User: My target is a DUF2007 domain-containing protein from Myroides: MSHKKLFAGSEIMVLAVRNLLEENNIPYIIRDDIESAIRVGYGTLDKAVHVLVEEENLDRAKALLEENDLRE

The starting nanobody is: EVQLVESGGGLVQPGGSLTLSCAASGFTFSNYHMAWYRQAPGKKRELVAGILTNGRTVYMDSVKGRFTISRDNAKNSVYLQMNSLRAEDTAVYYCAALFDISPYYGGFNLYWGQGTLVTVSS

This is the structural model for those sequences.
Amino acid sequence: MSHKKLFAGSEIMVLAVRNLLEENNIPYIIRDDIESAIRVGYGTLDKAVHVLVEEENLDRAKALLEENDLRE
Amino acid sequence: EVQLVESGGGLVQPGGSLTLSCAASGFTFSNYHMAWYRQAPGKKRELVAGILTNGRTVYMDSVKGRFTISRDNAKNSVYLQMNSLRAEDTAVYYCAALFDISPYYGGFNLYWGQGTLVTVSS
């Protein structure tokens, strides 16, 4: 059974994604020790947090994020 | 120039309430997610609550049911209502504004306020 990357972003966005997945009973894993992006500009640097789901749930999870404006 | 100015911190007894305010300027407020972070002495800064541009709110588990974040786009302000305060809530509270620069790579712009001290003590 393999887990696939669903989302990466700030803590606030990740927490919103986590809440949505929990409401829909989709299991997920959090990896916060993986550095994926560091924003640039006048803000502070921060680590991206990754949300992973089982491959069988990936398409459904992506659809949920899109329906809830949590994907671009 | 981006500015975030927090206010409303102070000394309060356990079980008490405070309302924090953050006035924002220098950017299009309605396009930014807003958040409150806090940092207790000797600890890392941690997310407390967030409110997205679409109005969705998020909370860390330890404050759910006690704290409420809200925003007023007409006043360029975000608020944190803190009820049932505990000694462990003692920290400097920071207002933050976030704009995703590169969502596919997880990039975002993050601005910080100067902080407002909340002390919960008898």

How does it sit on the target?

Expert: All structures and binding effects here are computed, not measured. Numbering runs sequentially along each chain, without an antibody scheme.

The nanobody gathers around a target helix. Its His33 and Leu52 rest against target Ile12 and Met13, its Leu47 and Leu98 also meet Ile12, and its Val58 lies against target Leu15 and Ala16. Binder Tyr37 and Arg56 hydrogen-bond to target Glu11 and Asn68, respectively.

User: After V58W in the nanobody, does binding go down?

Expert: Yes, predicted binding falls sharply. Valine in CDR2 fits against target Leu15 and Ala16, whereas the mutant has no reliable pose. Tryptophan is probably too bulky to sit so near the helix.

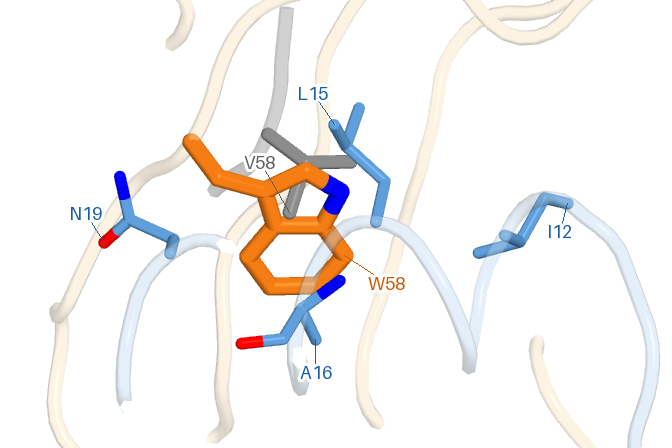
V58W is shown with target Ile12, Leu15, Ala16 and Asn19, the old side chain gray, the new one orange and the target blue. Throughout, dashed lines are the polar contacts of just the one model drawn; the discussion ignores those that don't recur across predictions.

User: Up, down, or flat: binding after G50A?

Expert: Down, in the prediction. Gly50 in CDR2 only grazes target Ile12. Alanine presses against it, but binder Leu52 loses its own Ile12 contact, suggesting that even a methyl group crowds this spot.

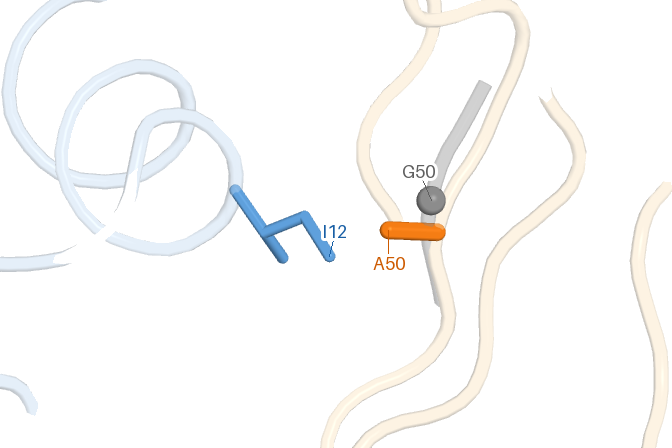
G50A is shown beside target Ile12.

User: How would G50P with L52K change engagement with the target?

Expert: They greatly weaken predicted engagement. No dependable pose replaces the CDR2 contacts with target Ile12 and Met13. Proline may distort the backbone, and lysine brings charge to a greasy patch, but their effects cannot be separated.

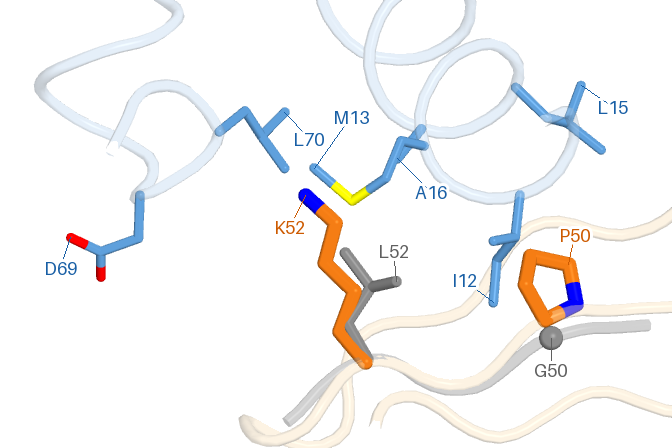
G50P and L52K are overlaid on the earlier pose, near target Ile12, Met13 and Ala16.

User: Does M34Y lower binding?

Expert: No, predicted binding stays about level. Either side chain leaves this CDR1 residue just brushing target Ile12. The starting design remains the baseline.

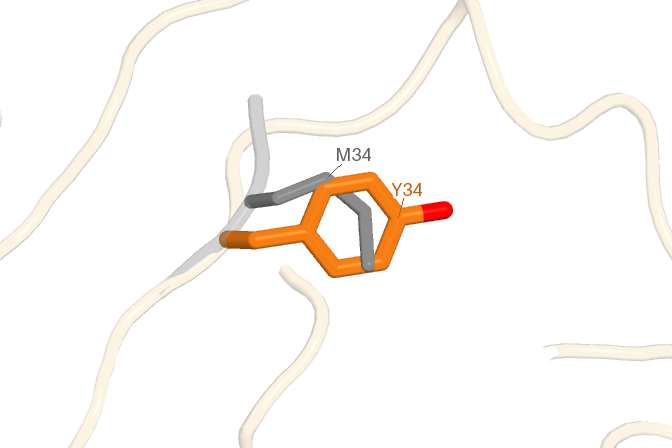
M34Y is shown with no target residue close enough to draw.

User: Up, down, or flat after T57I?

Expert: Essentially flat, as modelled. Neither threonine nor isoleucine keeps a target contact at this CDR2 position, and the change is not kept.

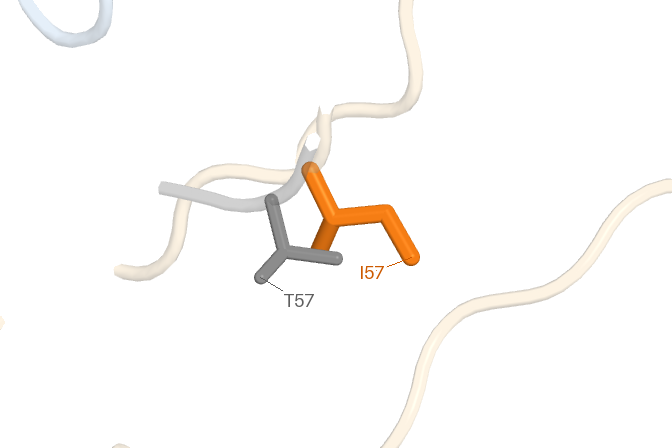
T57I is shown with no target residue in drawing range.

User: How would P103R affect engagement?

Expert: It strengthens predicted engagement and becomes the baseline. Proline in CDR3 leans on target Glu72, while arginine finds no lasting partner, so the contacts do not explain the gain.

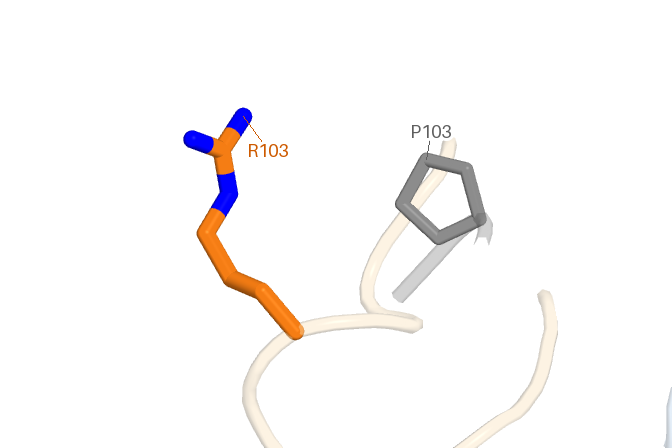
P103R is shown without target residues, the old binder overlaid on the new pose.

User: Does binding drop after V58D?

Expert: Yes, it is predicted to drop steeply, leaving no credible pose. Aspartate likely pays heavily for burying its charge where valine covers target Leu15 and Ala16.

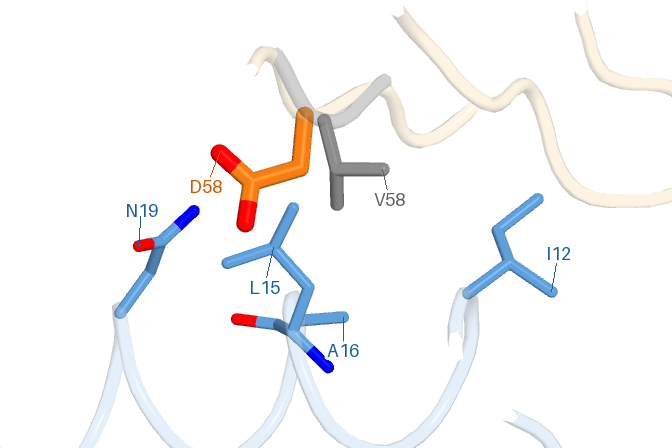
V58D is overlaid on the earlier pose, beside target Ile12, Leu15, Ala16 and Asn19.

User: Up, down, or flat with G50S and L52D together?

Expert: Far down, by prediction, and the mutant cannot be placed with confidence. Serine adds bulk beside target Ile12, while aspartate replaces leucine's nonpolar cover over Ile12 and Met13 with a charge. Either change could be responsible.

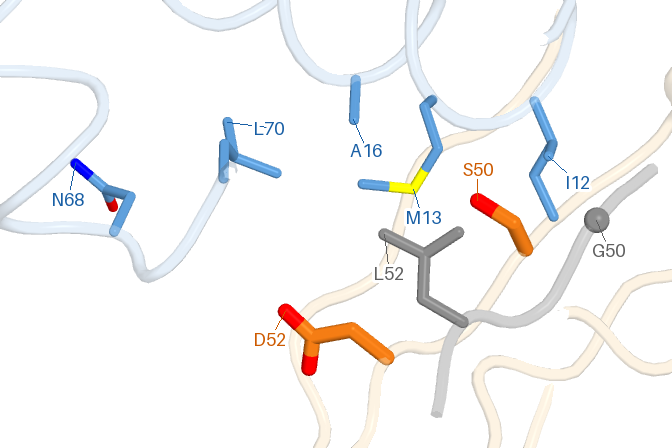
G50S and L52D are shown near target Ile12, Met13 and Ala16.

User: What would I101T plus L110N do to engagement?

Expert: They strengthen computed engagement, and both join the baseline. In CDR3, position 101 trades packing against target Leu45 for a light touch on target Asp46, and position 110 loses its backbone hydrogen bond to target Thr44. Binder Phe108 and Asn109 lose contacts too.

The pose shifts, however: binder His33 gains packing against target Ile12, binder Leu47 reaches target Leu15, and the backbone of binder Tyr59 hydrogen-bonds to target Asn19. Better seating on the helix may outweigh the losses, though neither change can be credited alone.

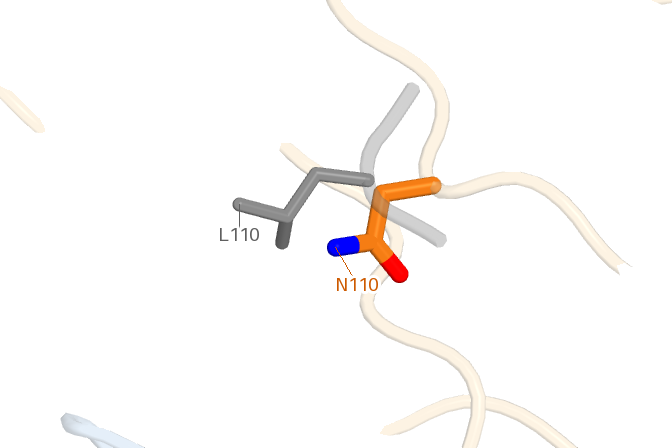
L110N is shown without target residues, the old binder overlaid on the new pose.

User: After R56K, does binding go down?

Expert: No, predicted binding goes up instead, making this mutant the baseline. Arginine in CDR2 hydrogen-bonds to target Asn68 and lies against it and Leu70, while lysine only skims them. Elsewhere, binder Ser102 now meets target Arg71, and binder Arg103 forms a salt bridge with target Asp69, which may account for the gain.

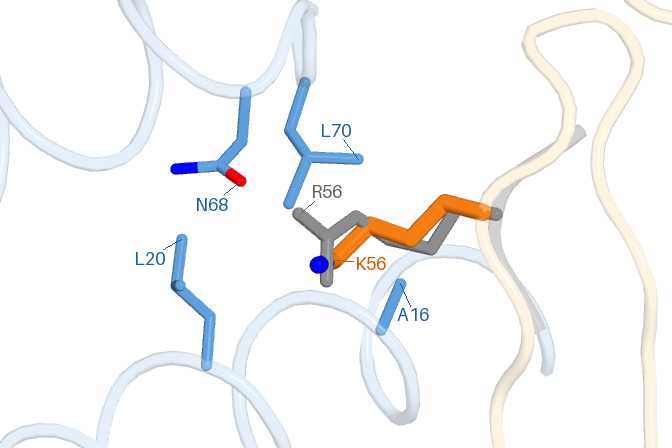
R56K is shown with target Ala16, Leu20, Asn68 and Leu70.

User: Up, down, or flat: L52V with Y59P?

Expert: Far down in the prediction, with no trustworthy pose. Valine may be too short to match leucine's reach to target Ile12 and Met13. Proline lacks a backbone NH and could disrupt the hydrogen bond from position 59 to target Asn19. Neither effect is isolated.

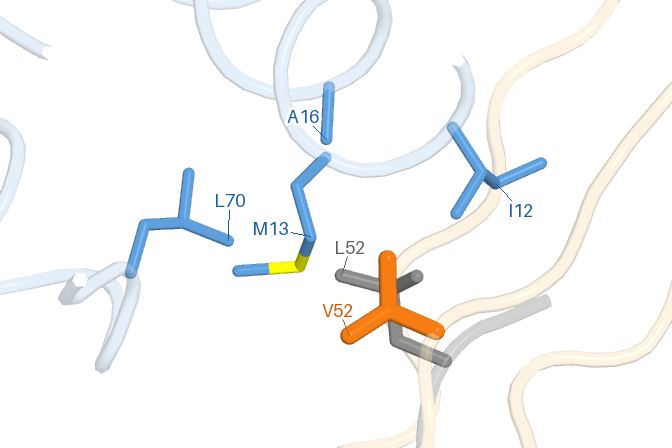
L52V is shown with target Ile12, Met13, Ala16 and Leu70.

User: How would K56S alter engagement?

Expert: It weakens modelled engagement. Lysine's light touch on target Asn68 and Leu70 disappears with serine. A long, positive side chain may suit this acidic end of the target better.

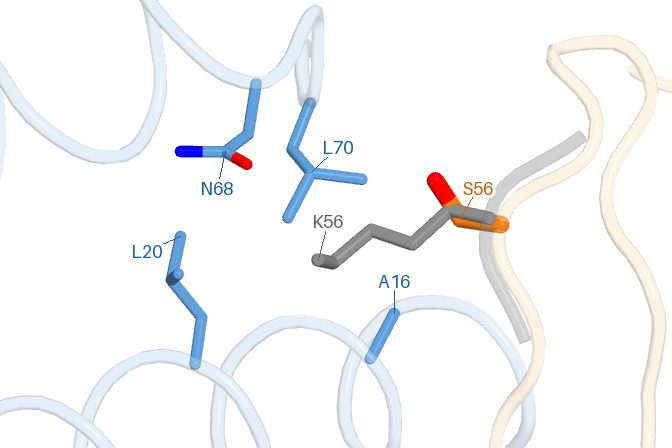
K56S is shown with target Ala16, Leu20, Asn68 and Leu70.

User: Does V58L reduce binding?

Expert: Yes, the predicted loss is large. Leucine keeps valine's contacts with target Leu15 and Ala16 and adds Ile12, but the pose shifts. Binder Tyr37 and Ala96 pick up target Leu45, and binder Met60 meets target Leu15. Meanwhile, binder His33, Leu47 and Asn54 lose their respective contacts with target Ile12, Leu15 and the Asp69 backbone. One extra carbon seems to push the nanobody into a poorer position.

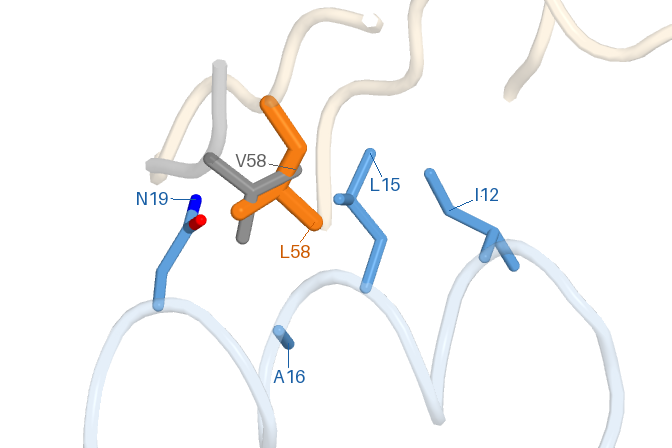
V58L is shown with target Ile12, Leu15, Ala16 and Asn19.

User: Up, down, or flat after T101V and R103S?

Expert: Down, as computed. In the baseline, binder Thr101 hydrogen-bonds to target Asp46, and binder Arg103 pairs with target Asp69, despite the target's positive Arg71 nearby. Neither replacement holds a contact, and binder Ser102 loses Arg71. Removing the hydroxyl, the charge or both plausibly causes the loss.

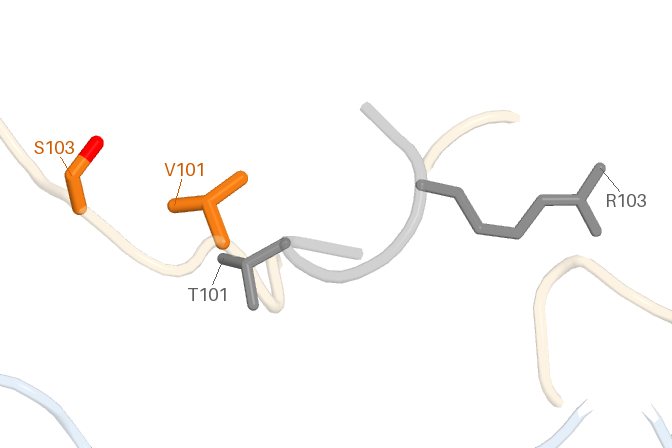
T101V and R103S are shown without target residues, the old binder overlaid on the new pose.

User: How would V58A with F108R change engagement?

Expert: They strengthen predicted engagement, and both are kept. Alanine still nestles against target Leu15 and Ala16, consistent with a tight space. Neither phenylalanine nor arginine at CDR3 position 108 has a steady target partner here, so the contacts do not reveal which change helps.

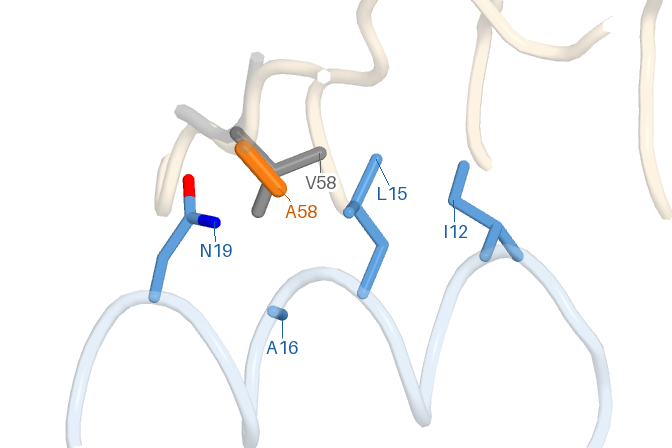
V58A is shown with target Ile12, Leu15, Ala16 and Asn19.

User: Does binding fall with L52Y?

Expert: Yes, it is expected to fall a long way. Leucine fits against target Ile12 and Met13, but the mutant has no convincing pose. Tyrosine's large, rigid ring probably cannot fit there.

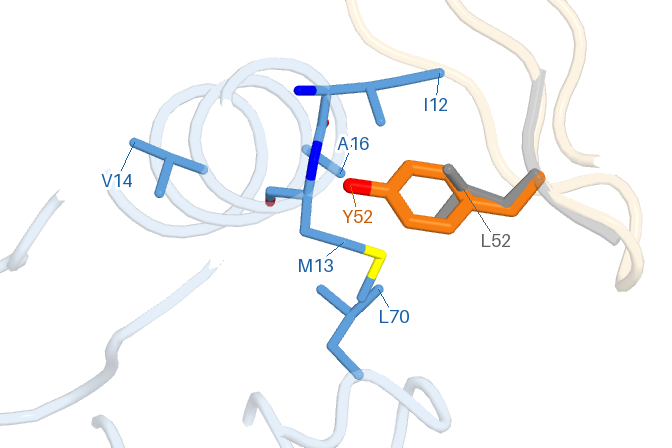
L52Y is overlaid on the earlier pose, near target Ile12, Met13 and Ala16.

User: Which design comes out best overall?

Expert: The mutant carrying R56K, V58A, I101T, P103R, F108R and L110N: EVQLVESGGGLVQPGGSLTLSCAASGFTFSNYHMAWYRQAPGKKRELVAGILTNGKTAYMDSVKGRFTISRDNAKNSVYLQMNSLRAEDTAVYYCAALFDTSRYYGGRNNYWGQGTLVTVSS

It is predicted to bind far better than the start, with a confidently modelled interface.

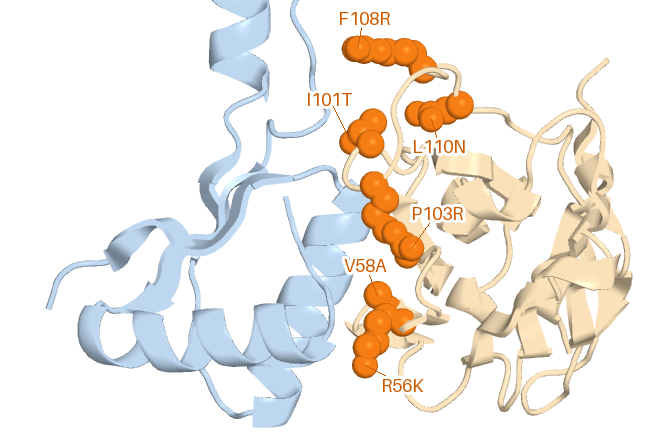
The whole final complex is shown with the target pale blue, the binder pale orange and the changed side chains as orange spheres.

User: What does this target want from a binder?

Expert: The predictions favor a snug, largely nonpolar fit on its helix. Binder His33, Leu47, Leu52 and Leu98 surround target Ile12, with His33 and Leu52 also covering target Met13. The preferred binder residues are glycine at 50, leucine at 52 and a small nonpolar residue at 58, against target Leu15 and Ala16.

Polar contacts ring that core. Binder Tyr37 and Lys56 hydrogen-bond to target Glu11 and Asn68, binder Asn54 to the backbone of target Asp69, and the backbone of binder Tyr59 to target Asn19. Binder Lys64 forms a salt bridge with target Glu22, although binder Asp61 puts a like charge nearby. Lysine is favored at binder position 56 and arginine at 103, while Thr101 has support only from paired changes.

The predictions argue against added bulk at binder positions 50, 52 and 58, a negative charge at 58, and trimming 56 to serine. Charge at 52 and proline at 50 or 59 also look risky, though each appears only alongside another change.